# Mutating a nanobody against a RelE/ParE family toxin

The target is a type II toxin-antitoxin system RelE/ParE family toxin from a Verrucomicrobiota bacterium.

Target sequence: MRKPLVVNPEALERLASLSQASRQLCLDAIFGLVEAFGRPHVHSGLSIRKLRPSVFECRAGLDLRILFRDRPESLQVAFIGTHDEVQHELKRGKYG

Starting nanobody, numbered sequentially along the chain: QVQLVESGGGLVQAGASLRLSCAASGSTDYGYFSFMGWYRQAPGKQRELVAAIMSDGRPLNYADSVKGRFTISRDRAKNMVYLQMNSLKPEDTAVYYCNFFSLSYRGSYDSWGQGTQVTVSS

In silico complex, binder last:
């Protein structure tokens, strides 16, 4: 196992409110992220994009994005939302 | 591997209260996260979140339409989740489903009960 995965409360709230189909897309992406992140020989198909030195984004289906942080002790799912929602979340200044 | 059984539904008048119970059998996974929740589905509508609760007993979320009227809680020792429904309205009529949602290193779980009917007459 790589770093432990941690999911922030806001992301859990979003998971709880999503349709079953959207939840499954997010789960597939998160599970793929756990398998692939930090392993250059592993192809994920997740379209992982670096946004800040320790802040990344990947896609979950067509509409949703997963914002995550590579922290010393964990891989942290910080936020789940649409493109616009992620852009708004990044402007809150917590992701430096 | 988690089985969920709902109870407590029925036919009531508007303004009444009901308490739904969900008994979970099988252990919660020691995975990355889990929560339990109540969802409802009215005829011809999509299933919607009513309330969700984290494994540590903190409520995670409530639908706007039920805030102030419904309360989710759990008894972790008994593996029970409850939905206290006060001030019931005809628009609360639906089949109510208990859900267990978890991600672990062995995979994901998204388990549902069979549902319990709640009917609120005007």

All structures and binding outcomes here come from computation, not measurement.

## Trial 1: Phe35 and Gly107

The binder receives tyrosine in place of Phe35 in CDR1 and glutamine in place of Gly107 in CDR3. Phe35 rests against target Leu15 and Ala16, while Gly107 only grazes target Phe31.

Predicted affinity falls sharply, and no reliable binding pose emerges. The added hydroxyl may suit that nonpolar patch poorly, but either mutation could be responsible.

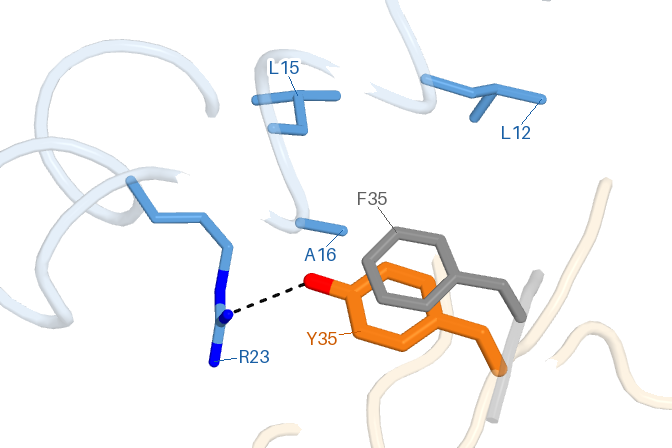
Tyrosine in place of binder Phe35 near target Leu15 and Ala16, with the old side chain gray, the new one orange and target residues blue. The close-ups each come from a single predicted structure, whose polar contacts are dashed; a bond that most other predictions lack is treated as absent in the text.

## Trial 2: Ser108

This trial puts tyrosine in place of Ser108, a CDR3 residue that touches target Leu27.

Predicted affinity is essentially unchanged, so the starting design stays. The ring reaches target Phe31 as well as Leu27, but binder Phe33 and Phe101 lose target Leu15. These and other shifts may cancel out.

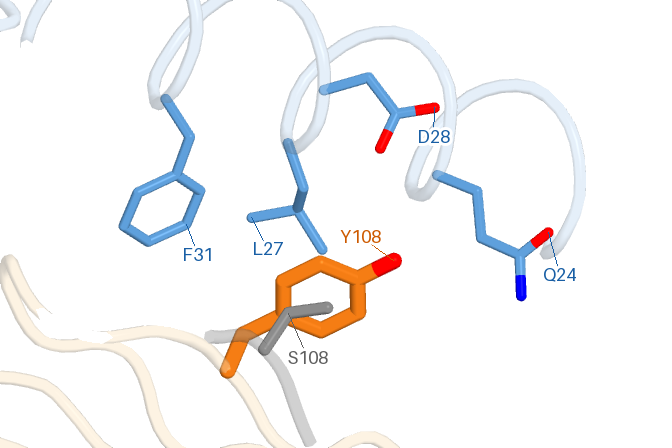
Tyrosine in place of binder Ser108, with target Leu27 and Phe31.

## Trial 3: Tyr32 and Phe35

CDR1 takes tryptophan in place of Tyr32, which lies against target Leu5, and glutamine in place of Phe35, which covers target Leu15 and Ala16.

The pair is computed to be strongly unfavorable, and the binder cannot be placed reliably. A polar amide is plausibly a poor substitute for a hydrophobic ring, though the bulky tryptophan may contribute.

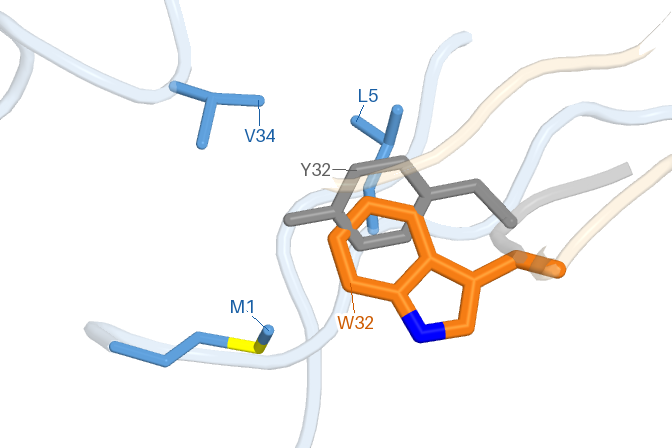
Tryptophan in place of binder Tyr32, overlaid on the earlier pose, with target Leu5 and Val34.

## Trial 4: Tyr32

The only mutation is valine in place of binder Tyr32, the neighbor of target Leu5.

It is expected neither to help nor to hurt, and is not kept. Valine still meets target Leu5, suggesting that this contact does not need an aromatic ring.

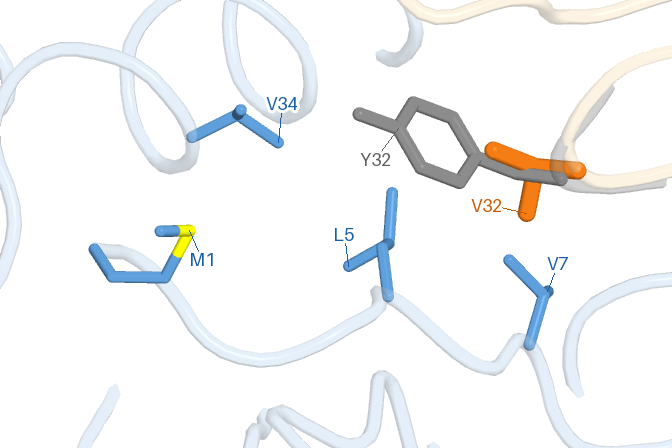
Valine in place of binder Tyr32, with target Leu5, Val7 and Val34.

## Trial 5: Tyr32 and Ala52

The binder gets arginine in place of Tyr32, beside target Leu5, and isoleucine in place of Ala52, a CDR2 residue that brushes target Ala16.

This is predicted to destabilize the complex greatly, leaving no trustworthy pose. A charge beside a leucine and crowding near the target helix are both possible causes.

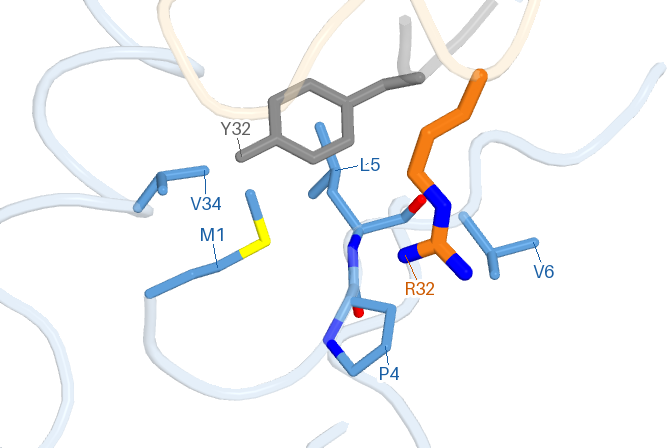
Arginine in place of binder Tyr32, overlaid on the earlier pose, with target Pro4, Leu5 and Val34.

## Trial 6: Tyr32 and Phe33

CDR1 now has histidine in place of Tyr32 and leucine in place of Phe33. Tyr32 touches target Leu5, and Phe33 spans target Val7, Leu12 and Leu15.

The variant is inferior by the score. Binder His32 makes only glancing contacts, and Leu33 retains just target Val7. Leucine probably lacks the reach to bridge the target's strand and helix, although its effect is not isolated.

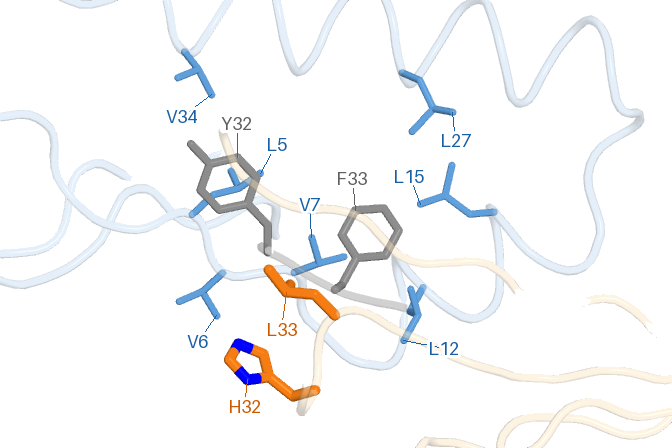
Histidine and leucine in place of binder Tyr32 and Phe33, with target Leu5, Val7, Leu12 and Leu15.

## Trial 7: Leu103 and Gly107

CDR3 takes isoleucine in place of Leu103, which sits against target Ile30 and Phe31, and arginine in place of Gly107, which skims target Phe31.

Predicted affinity rises, and both mutations enter the best design so far. Binder Ile103 keeps the old contacts and adds target Leu5 and Leu27, whereas Arg107 remains peripheral. Isoleucine branches closer to the backbone and may fit this hydrophobic surface better, but a contribution from arginine cannot be excluded.

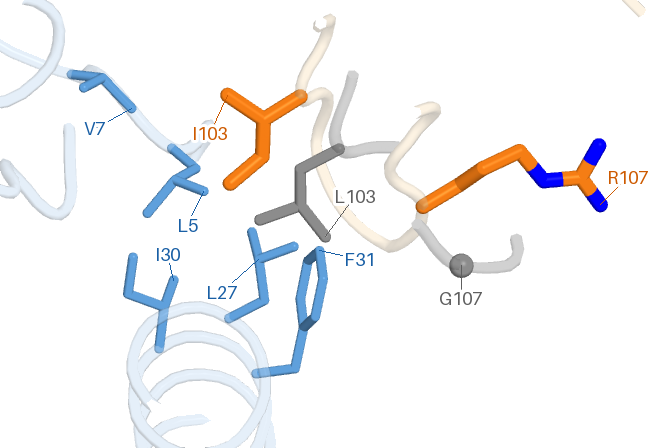
Isoleucine and arginine in place of binder Leu103 and Gly107, with target Leu5, Leu27, Ile30 and Phe31.

## Trial 8: Phe35 and Ile103

The binder receives serine in place of Phe35, now against target Leu12, Leu15 and Ala16, and tryptophan in place of Ile103, which meets target Leu5, Leu27, Ile30 and Phe31.

The combination is expected to hurt badly. The pose shifts: binder Ser35 has no lasting contact, Trp103 misses target Ile30, and framework Tyr39 loses its hydrogen bond to the backbone of target Ala16. Serine may leave a gap while tryptophan pushes the surfaces out of register.

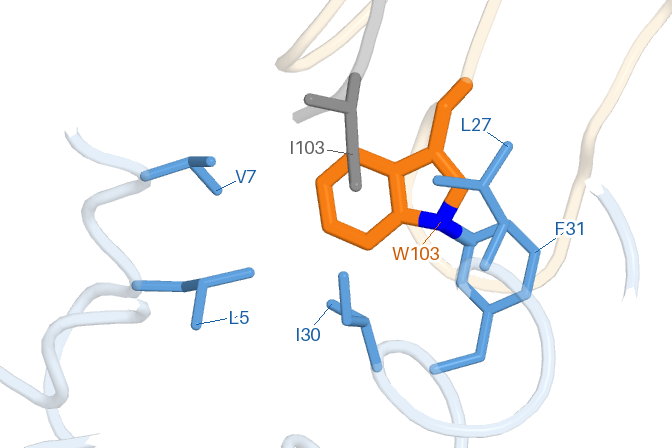
Tryptophan in place of binder Ile103, with target Leu5, Leu27, Ile30 and Phe31.

## Trial 9: Tyr105

This trial puts glutamate in place of Tyr105, a CDR3 residue in faint contact with target Lys3, Leu5, Phe31 and Val34.

The mutation is predicted to stabilize the complex and is carried forward. Binder Glu105 lies along target Arg2, Pro4 and Leu5. Its backbone hydrogen-bonds to Arg2, and it also bonds to the backbone of Leu5. Replacing the ring may let the loop settle against the target's N-terminal segment, where a negative charge could also suit the nearby arginine.

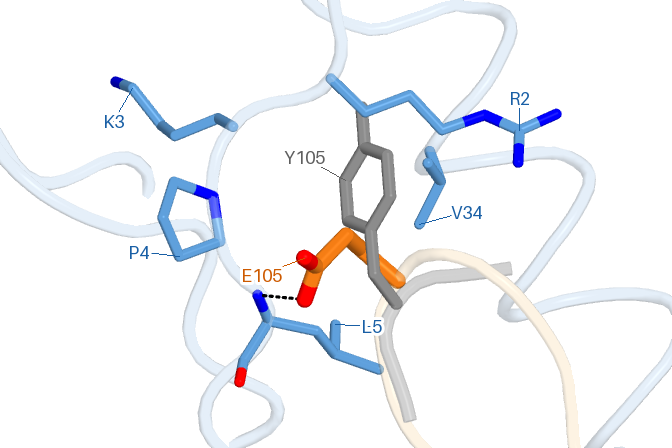
Glutamate in place of binder Tyr105, with target Arg2, Pro4 and Leu5.

## Trial 10: Phe33 and Arg106

The binder gets tyrosine in place of Phe33, currently against target Val6 and Val7, and proline in place of Arg106, a CDR3 residue that grazes target Arg2 and Phe31.

Predicted affinity falls. Binder Tyr33 keeps both valines, but Ile103 loses target Leu5 and Ile30, and Glu105 loses target Pro4. These CDR3 losses hint that proline's constrained backbone distorts the loop, though the new hydroxyl could also matter.

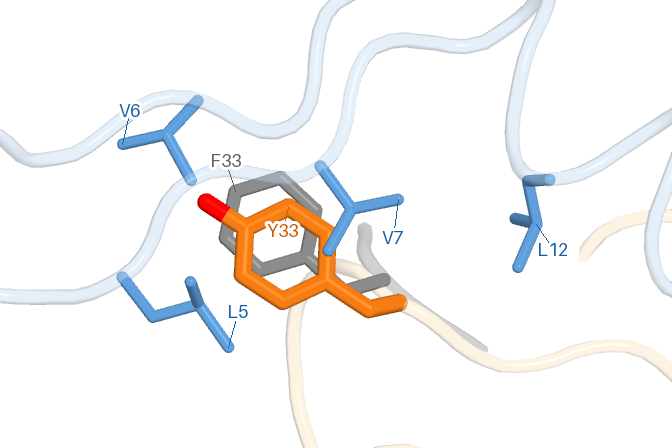
Tyrosine in place of binder Phe33, with target Val6 and Val7.

## Trial 11: Ile103 and Glu105

CDR3 takes leucine in place of both Ile103 and Glu105. The former contacts target Leu5, Leu27, Ile30 and Phe31; the latter hydrogen-bonds to target Arg2 and Leu5.

By the score, this is far inferior to the best design so far. Binder Leu103 holds only target Leu27 and Phe31, and Leu105 loses the hydrogen bonds and hardly reaches the target. Hydrophobicity alone seems insufficient without the matching shape.

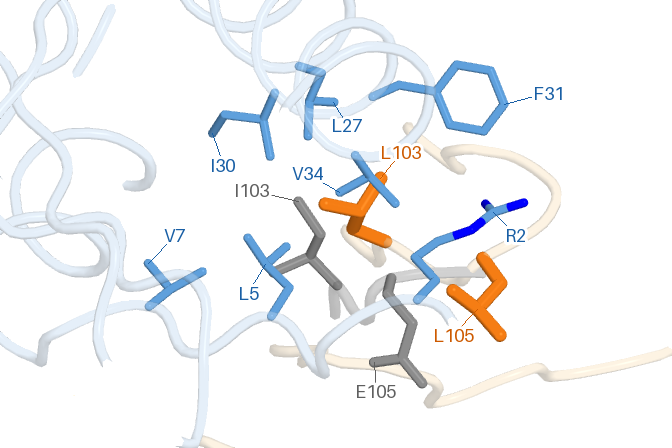
Leucines in place of binder Ile103 and Glu105, with target Arg2, Leu5, Leu27 and Phe31.

## Trial 12: Ile103 and Arg106

The binder mutations are phenylalanine in place of Ile103, which bridges target Leu5 and the helix around Ile30, and glycine in place of Arg106, which brushes target Arg2 and Phe31.

Together they are computed to be highly unfavorable, with no dependable pose. Like tryptophan, phenylalanine may be too bulky here, and glycine may loosen the loop.

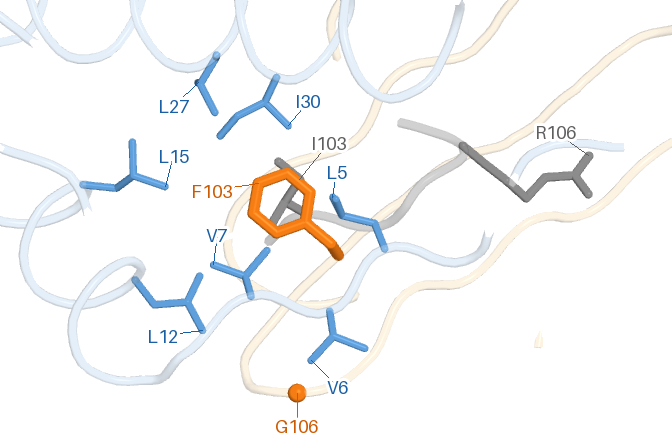
Phenylalanine and glycine in place of binder Ile103 and Arg106, with target Leu5, Leu27 and Ile30.

## Trial 13: Tyr32 and Glu105

The binder receives glycine in place of Tyr32, which now has no persistent contact, and alanine in place of Glu105, which lies along target Arg2, Pro4 and Leu5.

Predicted affinity holds about level, and neither mutation is kept. Binder Gly32 stays disengaged, while Ala105 touches the target only lightly, without the hydrogen bonds. The gain in trial 9 may therefore owe more to removing tyrosine than to glutamate's charge or bonds.

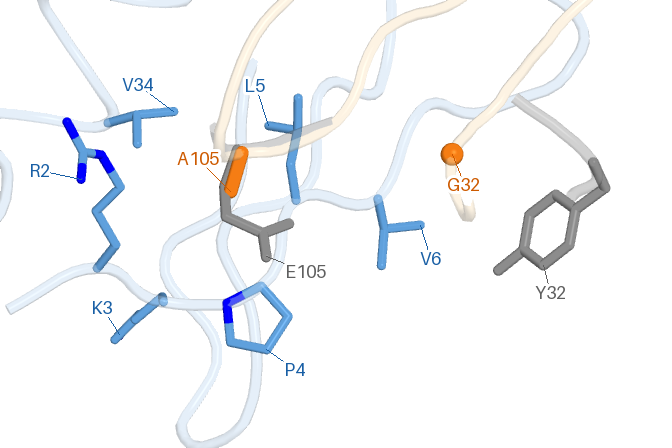
Glycine and alanine in place of binder Tyr32 and Glu105, with target Arg2, Pro4 and Leu5.

## Trial 14: Leu60 and Phe101

CDR2 takes valine in place of Leu60, which rests on target Leu12 and Glu13. CDR3 takes tyrosine in place of Phe101, which sits among target Leu12, Leu15, Arg23 and Leu27.

A large destabilization of the complex is predicted, and the pose becomes uncertain. Burying an unpartnered hydroxyl among leucines would be costly, and valine may fall short of the helix; the trial cannot separate these explanations.

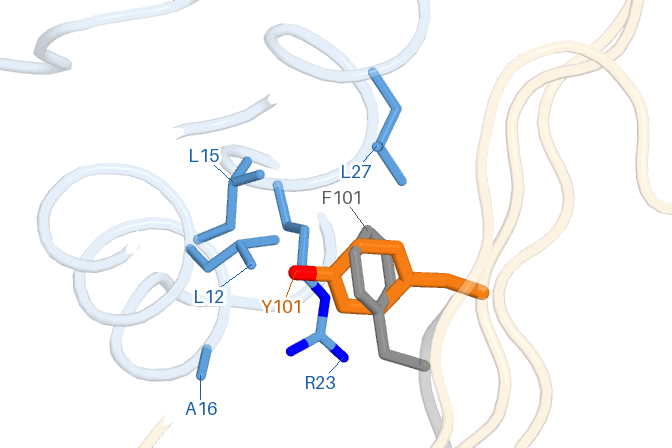
Tyrosine in place of binder Phe101, with target Leu12, Leu15, Arg23 and Leu27.

## Trial 15: Ser108

The single mutation is isoleucine in place of binder Ser108, now touching target Leu27 and Phe31.

It is expected to hurt. Isoleucine meets the same residues, but binder Ile103 loses target Phe31, and framework Leu49 loses target Ala16. Since the larger tyrosine is tolerated in trial 2, branching near the backbone, or the altered loop around it, is a likelier cause than size alone.

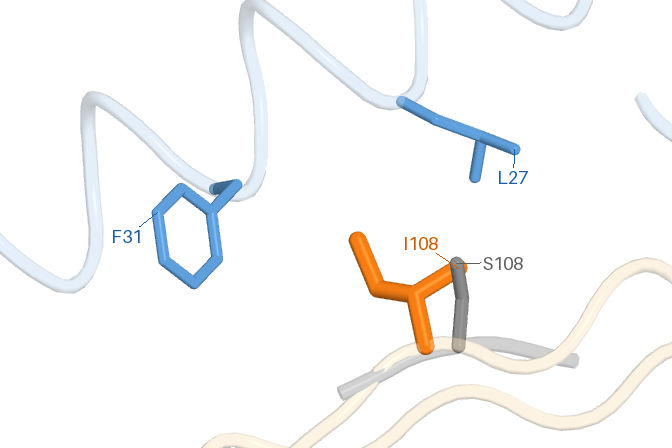
Isoleucine in place of binder Ser108, with target Leu27 and Phe31.

## Trial 16: Phe35 and Glu105

The binder gets isoleucine in place of both Phe35 and Glu105. Phe35 contacts target Leu12, Leu15, Ala16 and Arg23, while Glu105 hydrogen-bonds to target Arg2 and Leu5.

The variant is superior by the score and becomes the best design so far. Binder Ile35 touches only target Leu12, and Ile105 only target Arg2, so their own contacts do not explain the gain. Binder Tyr32, however, now engages target Pro4, Leu5 and Val34, suggesting an indirect benefit.

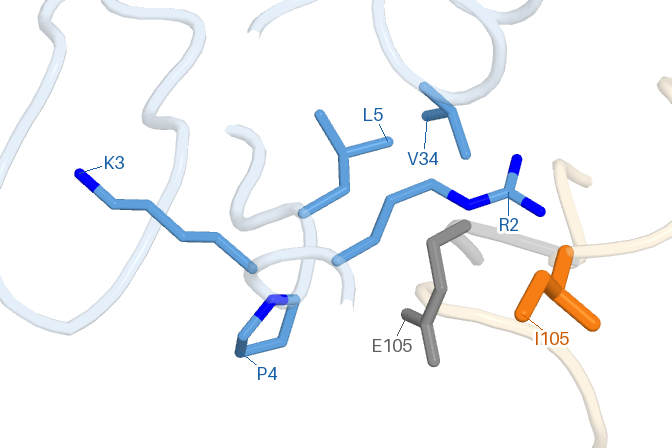
Isoleucine in place of binder Glu105, with target Arg2, Pro4 and Leu5.

## Trial 17: Asn99 and Asp110

CDR3 takes lysine in place of Asn99 and valine in place of Asp110. Asn99 hydrogen-bonds to target Arg23, while Asp110 forms a salt bridge with that arginine and touches target Leu27.

Predicted affinity falls steeply, and no credible pose remains. The likely reason is that target Arg23 loses its countercharge and faces a positive lysine instead.

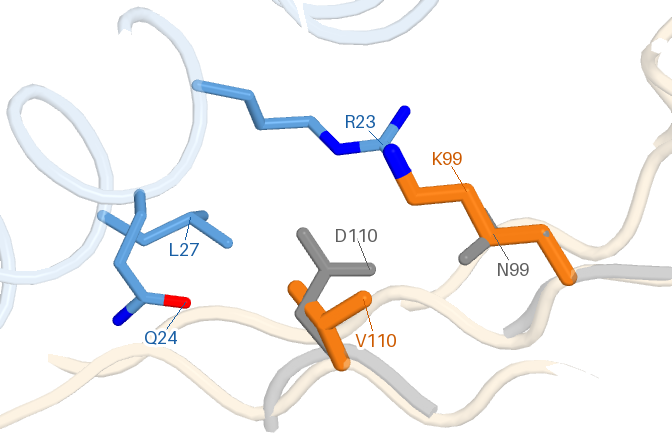
Lysine and valine in place of binder Asn99 and Asp110, overlaid on the earlier pose, with target Arg23 and Leu27.

## Trial 18: Asn99 and Asp110

The same binder partners of target Arg23 change, with glycine in place of Asn99 and serine in place of Asp110.

This is computed to be very unfavorable, again without a reliable pose. These small residues add neither bulk nor positive charge, so losing the arginine's partners appears damaging in itself, although their separate importance is unknown.

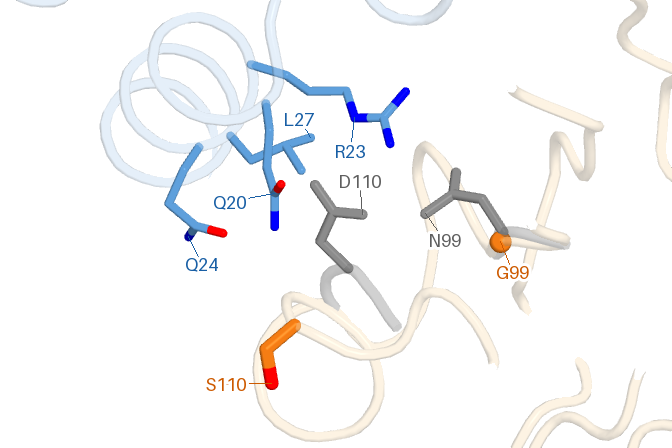
Glycine and serine in place of binder Asn99 and Asp110, overlaid on the earlier pose, with target Gln20 and Arg23.

## The final design

The overall best is the design from trial 16, far superior to the start by the score and with a confidently predicted interface. It carries isoleucine in place of Phe35, Leu103 and Tyr105, and arginine in place of Gly107.

Final sequence: QVQLVESGGGLVQAGASLRLSCAASGSTDYGYFSIMGWYRQAPGKQRELVAAIMSDGRPLNYADSVKGRFTISRDRAKNMVYLQMNSLKPEDTAVYYCNFFSISIRRSYDSWGQGTQVTVSS

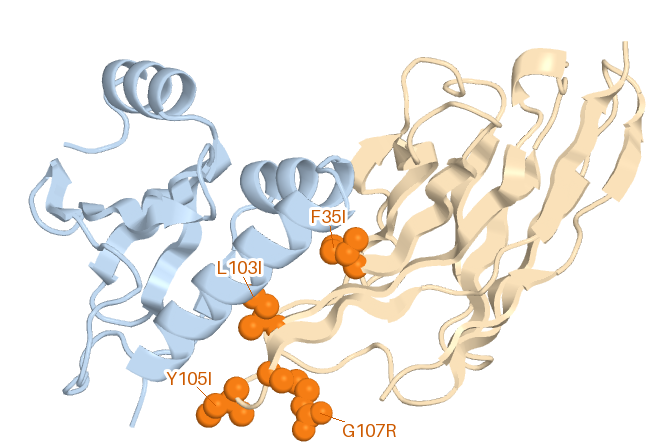
The final complex, with the target pale blue, the binder pale orange and side chains that differ from the start as orange spheres.

## What this target wants from a binder

The predictions favor well-fitted hydrophobic side chains around a polar anchor at target Arg23. Binder Asp110 supplies its countercharge, and Asn99 and Tyr39 hydrogen-bond to it. Nearby, binder Phe101 covers target Leu15 and Leu27, Phe33 spans target Val7 and Leu12, and Leu60 meets target Leu12 and Glu13. Binder Ile103 links target Leu5 to the helix bearing Leu27, Ile30 and Phe31. Framework Leu49 and Trp112 also make contact but, like Tyr39, are untested.

Binder position 35 appears to need a nonpolar side chain, though not a ring. Position 105 is more permissive: glutamate, alanine and isoleucine all appear in designs that fare well, while tyrosine is less favored and leucine appears only in an unfavorable pair. Position 32 tolerates smaller residues in earlier designs, although its tyrosine engages the target in the final one.

The predictions argue against removing the partners of target Arg23. On the binder, they also disfavor polar groups at 35, aromatic bulk at 103, added hydroxyls at 33 or 101, and isoleucine at 108. Only the last is tested alone, so the others remain inferences from paired mutations.